User: The site on this YlxR family protein mixes greasy side chains with acids, bases and exposed backbone. How does a minibinder cover the nonpolar parts while giving the polar groups suitable partners?

The target is: MVERERIRHATSSAVAHRGLRTCVGCRSRADRSELLRVAAVAGDDGWSVVLNVRGCLPGRGAWLHPDLQCLDKAVKRRALSRAFPVTHSREIDVRPLRDSICEITARLMN

The starting binder, 86 residues long, is: MSPQFQMLRALFYRFERQARRMSPEERRRAKREYVEKKRRVAEREAARGGPSAGEMRALAEALERSGSIEEMFAGMRRVFEELERQ

The predicted pose of the binder on its target:
Amino acid sequence: MVERERIRHATSSAVAHRGLRTCVGCRSRADRSELLRVAAVAGDDGWSVVLNVRGCLPGRGAWLHPDLQCLDKAVKRRALSRAFPVTHSREIDVRPLRDSICEITARLMN
Amino acid sequence: MSPQFQMLRALFYRFERQARRMSPEERRRAKREYVEKKRRVAEREAARGGPSAGEMRALAEALERSGSIEEMFAGMRRVFEELERQ
């Protein structure tokens, strides 16, 4: 816990960081308006990750930059399993989220 | 707010942050490219119909009215904030 603890100690007394969230992929802090909120949903064969629209899904969300690079980093680091303790370290299917990001990116960027 | 619009909002705020580091000439070029591409996308998605059609129509209107990049940011932010209240 040595990395950035010195900075967190310096800013922990500052409640002015109300909008900042940490991207679970790249671990950079950004305003939540720049991030996607994602959530785990239970299915018959386990858990999947989806875009959490308006917080209508149960449980805590996680925050992710709107790109595949951060999703890939989160998968590699197993950050999504840690972000959703209700999964009890079960494998989480990221295909729904990956497909959503790909489809929407193609529609919005091209 | 639809998933499509949620992503557009996140990308917009990222662009707004990046623009603060641009020179005036870079901002003019970036604004022109952004408006041209996003107006076209918003009009296409509005014409496609579906649950996001109203949101995309509002976005296209805001992009059409924008003048400076600062005016565009204000207009776009207003659209996003209004739709979040719905």

Model: All effects on binding described here, like the structures, are computed rather than measured. The binder's first helix lays Met7, Ala10 and Leu11 around the target's Pro66, while its Arg14 and Arg17 form salt bridges with target Asp67 and Glu34, respectively. Its second helix meets target Arg107 and Leu108. Each variant is compared with its parent, the best design up to that point.

User: What happens with glutamate in place of Ala10, in the binder's first helix?

Model: Predicted binding is far weaker. Alanine nestles against target Glu34 and Pro66, whereas the variant has no reliable docked position. A longer, negative side chain probably crowds this spot and repels Glu34.

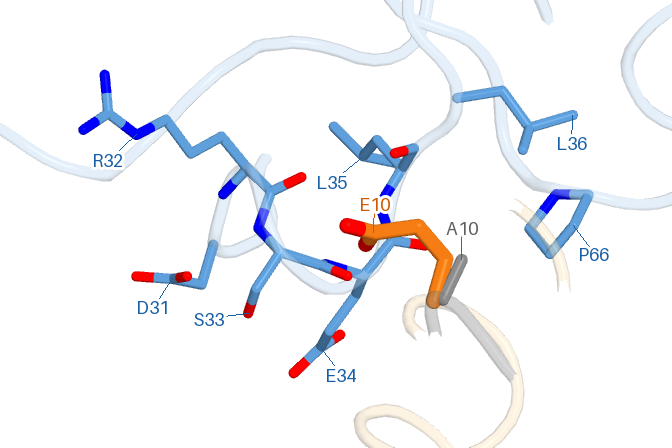
Glutamate (orange) in place of Ala10 (gray), overlaid on the parent's pose, with target residues including Glu34 and Pro66 in blue. Throughout, dashed lines are the polar contacts of just the one model drawn; the text follows the consensus of the predictions, so the two can differ.

User: And histidine in place of Ala10?

Model: Computed binding again drops sharply, and the binder's placement is uncertain. Histidine lacks glutamate's negative charge, so bulk is the likelier shared problem.

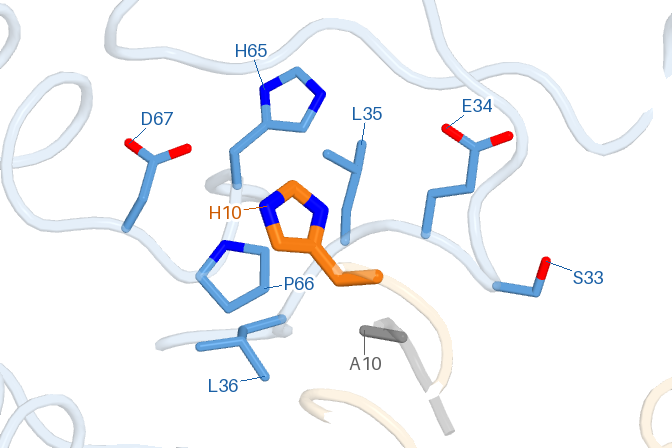
Histidine in place of Ala10, near target Glu34, Leu35 and Pro66.

User: What about lysine in place of Leu8, on the same helix?

Model: The modelled interaction gets weaker. Lysine still lies against target Leu108, as leucine does, but its charged tip may suit that greasy neighbour less well. Elsewhere, binder Gln4 loses target Ile104, while binder Arg14 gains target His65.

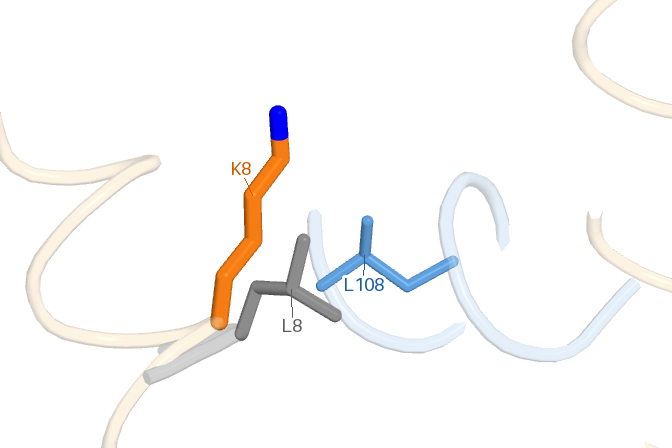
Lysine in place of Leu8, beside target Leu108.

User: One turn along, how does glutamate in place of Leu11 fare?

Model: Predicted binding is about the same, so the parent stays. The side chain trades target Pro66 for Met109, and binder Met7, Arg14 and Lys37 pick up target Met109, His65 and Asn110, respectively. These gains may offset the loss.

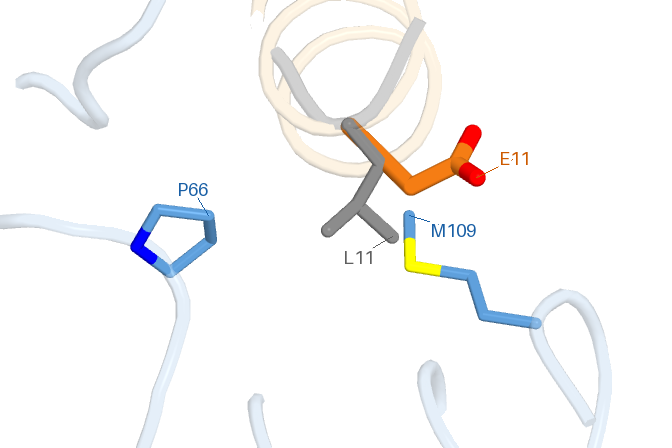
Glutamate in place of Leu11, with target Pro66 and Met109.

User: In the second helix, what does leucine in place of Arg48 do?

Model: Computed binding hardly changes, and the substitution is not kept. Binder Arg48 rests against target Arg107 despite their shared positive charge, while leucine only grazes it. Relief from repulsion and loss of packing may cancel.

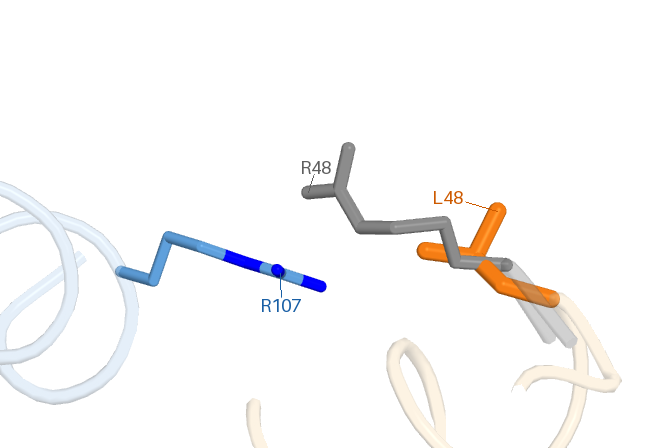
Leucine in place of Arg48, with target Arg107.

User: Suppose the binder takes asparagine in place of Gln6 and tyrosine in place of Arg17 in the first helix, plus lysine in place of Arg48?

Model: Computed binding goes down. In the parent, Gln6 hydrogen-bonds to the backbone of target Arg37, Arg17 pairs with target Glu34, and Arg48 leans on target Arg107. The variant gives no trustworthy arrangement to compare. Losing the salt bridge is a plausible cause, but the three effects cannot be separated.

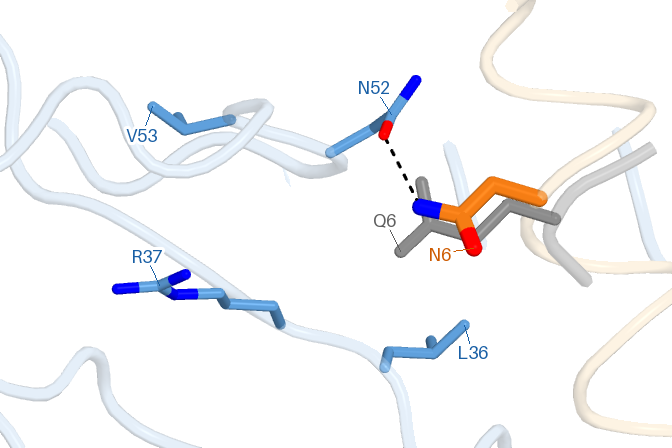
Asparagine in place of Gln6, near target Leu36, Arg37 and Val53.

User: What follows from proline in place of Glu45, in the second helix?

Model: Predicted binding is weaker. Glutamate's salt bridge to target Arg107 disappears, and proline scarcely reaches that residue. Proline also lacks the amide hydrogen that a helix uses for bonding. Binder Ala47 now meets Arg107 while binder Arg48's charge is no longer near it, suggesting a local rearrangement.

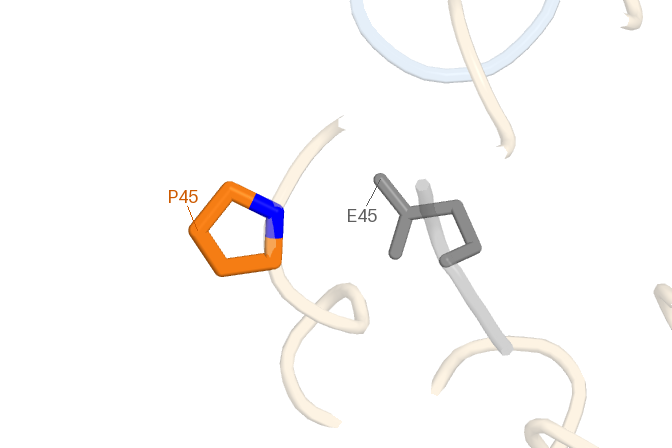
Proline in place of Glu45, with the parent overlaid on the variant's pose.

User: And methionine in place of Phe5, in the first helix?

Model: The modelled interaction gets stronger, and this variant becomes the parent. Neither side chain makes lasting contact with the target, so the contacts do not explain the gain.

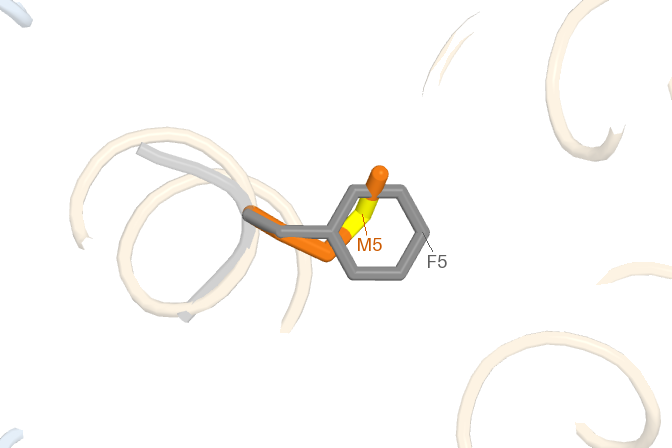
Methionine in place of Phe5, with no target residue close enough to draw.

User: Next door, what about glutamate in place of Gln6?

Model: Computed binding goes up by a large margin, so Glu6 joins Met5 in the parent. Before the substitution, Gln6 lies against target Val53, whereas glutamate only brushes target Leu36. However, binder Arg9 gains a hydrogen bond to the backbone of target Leu35. The benefit may be indirect, with glutamate helping to position the arginine one helical turn away.

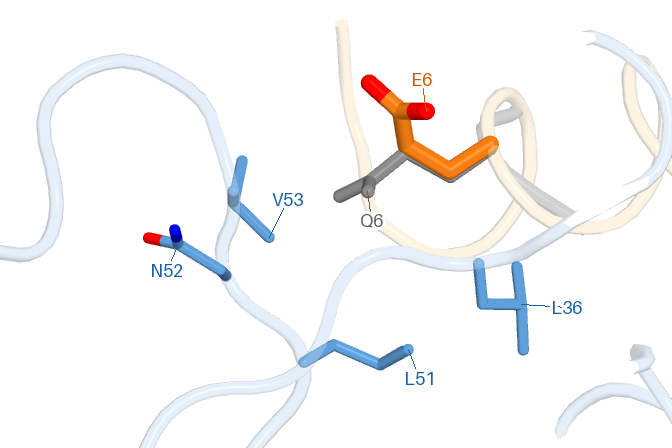
Glutamate in place of Gln6, near target Leu36 and Val53.

User: How about arginine in place of Gln18, alanine in place of Val35 and alanine in place of Gly75, in the binder's first, second and fourth helices?

Model: Together they make predicted binding weaker. None of these positions consistently touches the target, before or after, yet the interface shifts. Binder Arg9 loses its bond to target Leu35, binder Met7 trades target Leu36 for Ile101, and binder Leu8 trades target Leu108 for Met109. The binder may sit differently, though no single substitution can be blamed.

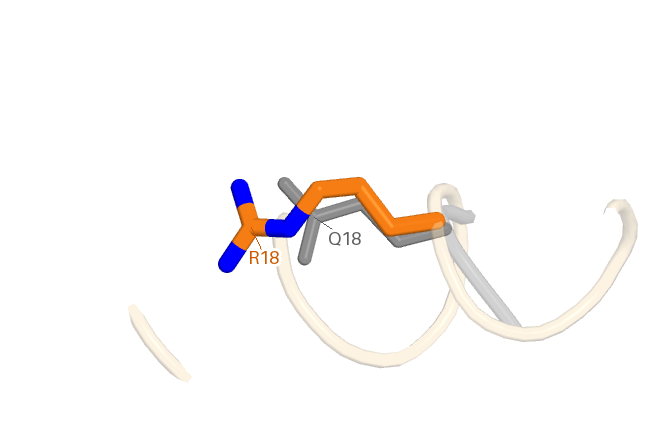
Arginine in place of Gln18, with no target residue within drawing range.

User: What does alanine in place of Arg9 do in the first helix?

Model: The modelled interaction gets much weaker. Arg9 hydrogen-bonds to the backbone of target Ser33 and Leu35, while alanine makes only glancing contact with Ser33. Binder Lys38 also loses its bond to the backbone of target Leu108. Some new packing appears elsewhere, but it apparently cannot replace these polar anchors.

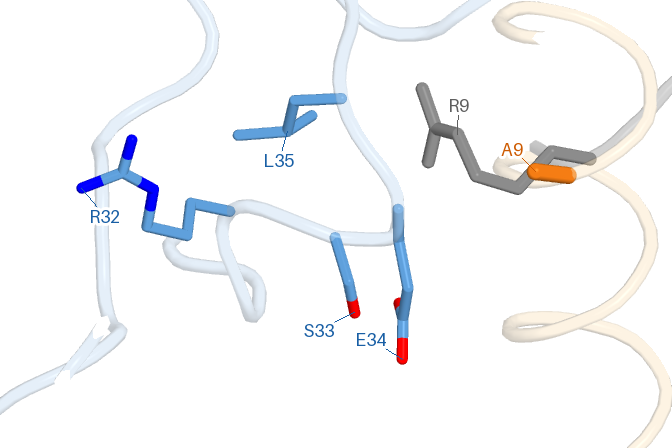
Alanine in place of Arg9, with target Ser33 and Leu35.

User: A turn further on, what about glutamate in place of Tyr13?

Model: Computed binding falls steeply. Tyrosine covers target Ser33 and Glu34, and with glutamate the model cannot place the binder with confidence. The substitution removes a broad ring and probably sets one acid against another.

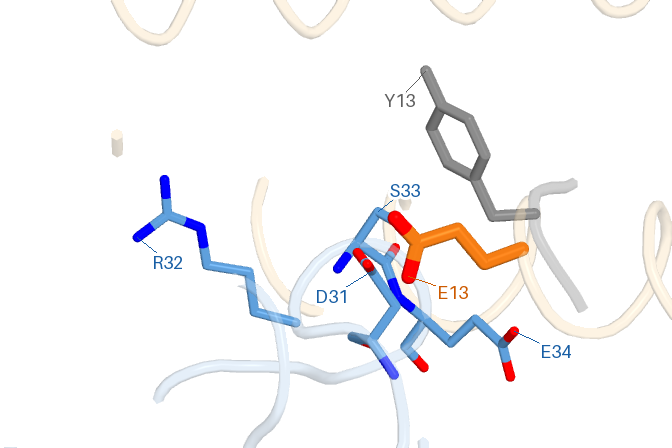
Glutamate in place of Tyr13, overlaid on the parent's pose near target Ser33 and Glu34.

User: And isoleucine in place of Met56, in the binder's third helix?

Model: Predicted binding is much weaker. Methionine has no persistent target contact and isoleucine just skims target Leu108, which hardly explains so large a loss. A stiffer, branched side chain might disturb packing between the binder's own helices.

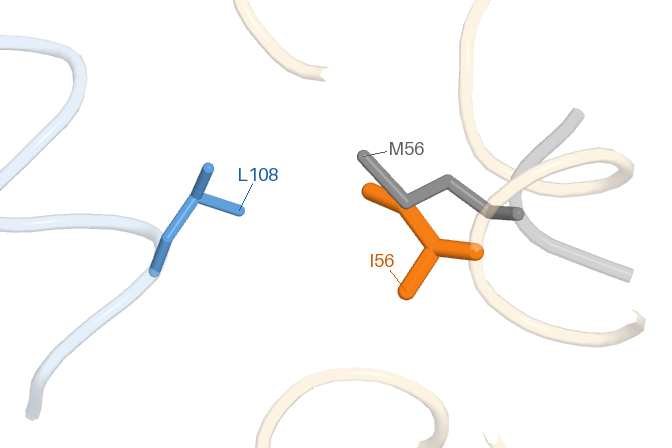
Isoleucine in place of Met56, with target Leu108.

User: Back in the first helix, how does valine in place of Leu11 fare?

Model: The modelled interaction weakens. Valine keeps the contact with target Pro66 and adds Met109, while binder Gln4 shifts from target Ile104 to Leu108. Glutamate is tolerated here in the starting design, so reduced greasiness is an unlikely explanation. Valine's branching next to the backbone may suit the helix less well than either leucine or glutamate.

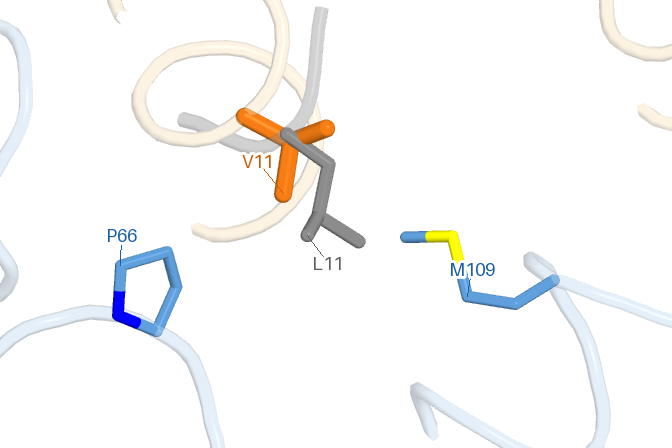
Valine in place of Leu11, beside target Pro66 and Met109.

User: What about glutamine in place of Met1, in the binder's opening loop?

Model: Computed binding goes down. Methionine only brushes target Val53 and Arg54, whereas glutamine settles against Arg54, and a little packing is gained elsewhere. The contacts leave this loss unexplained.

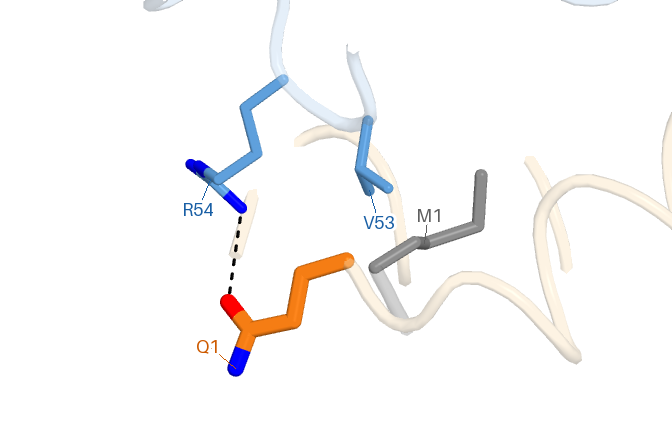
Glutamine in place of Met1, near target Val53 and Arg54.

User: What happens with glutamate in place of Arg17, in the first helix?

Model: Predicted binding is far weaker. Arginine lies along target Glu34 and forms a salt bridge with it, while glutamate holds no stable contact. Binder Arg9 also loses its bond to target Leu35. Reversing the charge probably turns attraction into repulsion and loosens the neighbouring anchor.

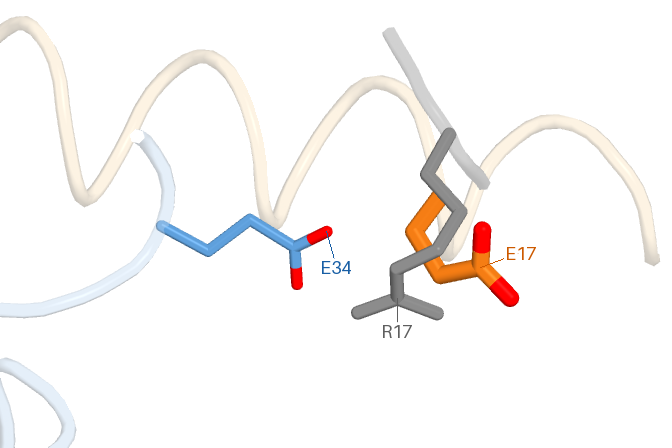
Glutamate in place of Arg17, with target Glu34.

User: Suppose that helix takes isoleucine in place of Gln4, serine in place of Arg9 and valine in place of Leu11?

Model: The modelled interaction gets far weaker. In the parent, these positions meet target Ile104, the Ser33 and Leu35 backbone, and Pro66, respectively, but the variant has no dependable bound structure. Serine is probably too short to make arginine's bonds. Losing Arg9 and introducing Val11 are each unfavorable alone, so isoleucine's own effect remains unknown.

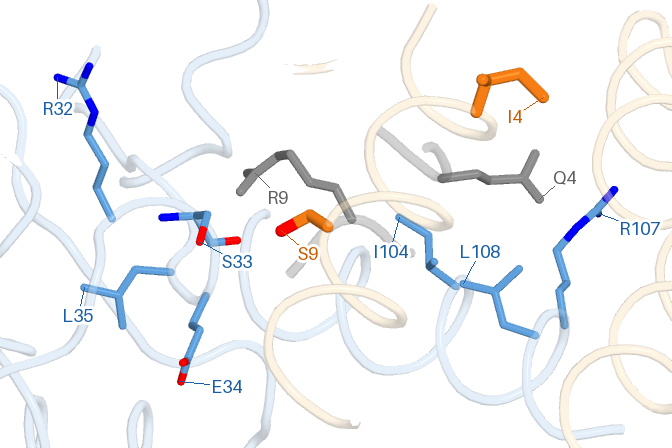
Serine in place of Arg9 and isoleucine in place of Gln4, overlaid on the parent's pose with target Ser33, Leu35, Ile104 and Leu108.

User: And methionine in place of Gln4, with proline in place of Ser23 in a binder loop and arginine in place of Glu43 in the second helix?

Model: Predicted binding is stronger, and all three are kept. Where Gln4 meets only target Ile104, methionine spreads across Ile104, Arg107 and Leu108, and binder Met7 gains target Ile101. Binder positions 23 and 43 have no regular target contact in either design. A flexible, nonpolar side chain plausibly suits this greasy stretch, but no variant isolates its contribution.

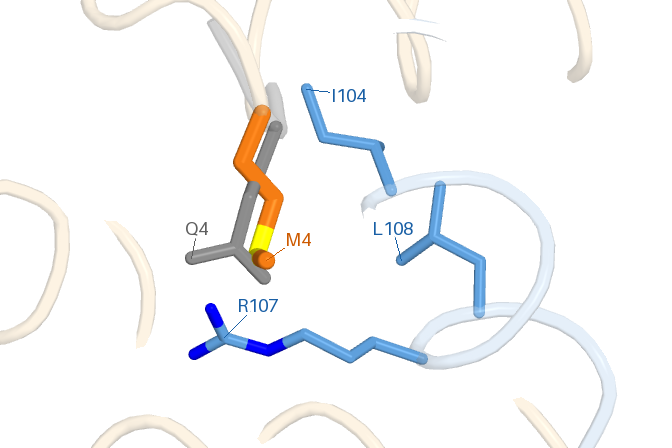
Methionine in place of Gln4, with target Ile104, Arg107 and Leu108.

User: Which design is best overall?

Model: It is that last variant: MSPMMEMLRALFYRFERQARRMPPEERRRAKREYVEKKRRVARREAARGGPSAGEMRALAEALERSGSIEEMFAGMRRVFEELERQ

It carries Met4, Met5, Glu6, Pro23 and Arg43. Its predicted binding is far stronger than the starting design's, and its interface is modelled with confidence.

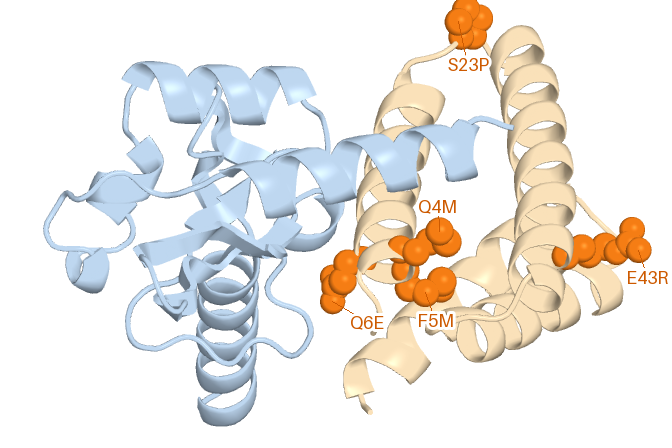
The final complex, with the target pale blue, the binder pale orange and side chains that differ from the start as orange spheres.

User: So what does this target want from a binder?

Model: The predictions favor a helix that combines nonpolar packing with arginine anchors. Binder Met4, Met7 and Leu8 cover the target's Ile101, Ile104 and Leu108 patch, small Ala10 fits beside target Pro66, and Tyr13 supplies a broad side chain over target Ser33. Binder Arg9 bonds to the target backbone at Ser33 and Leu35, perhaps helped by binder Glu6, while binder Arg14 and Arg17 pair with target Asp67 and Glu34. From the second helix, Glu45 pairs with target Arg107, Val41 rests on target Leu108, and Lys38 and Arg44 bond to the backbone there.

The predictions tolerate glutamate at binder position 11 and leucine at 48. They disfavor bulk at 10, acids facing target Glu34, a short side chain at 9, lysine at 8, valine at 11 and proline at 45. They also favor methionine at binder positions 1, 5 and 56 over the alternatives seen here, so even residues with little or no target contact deserve care.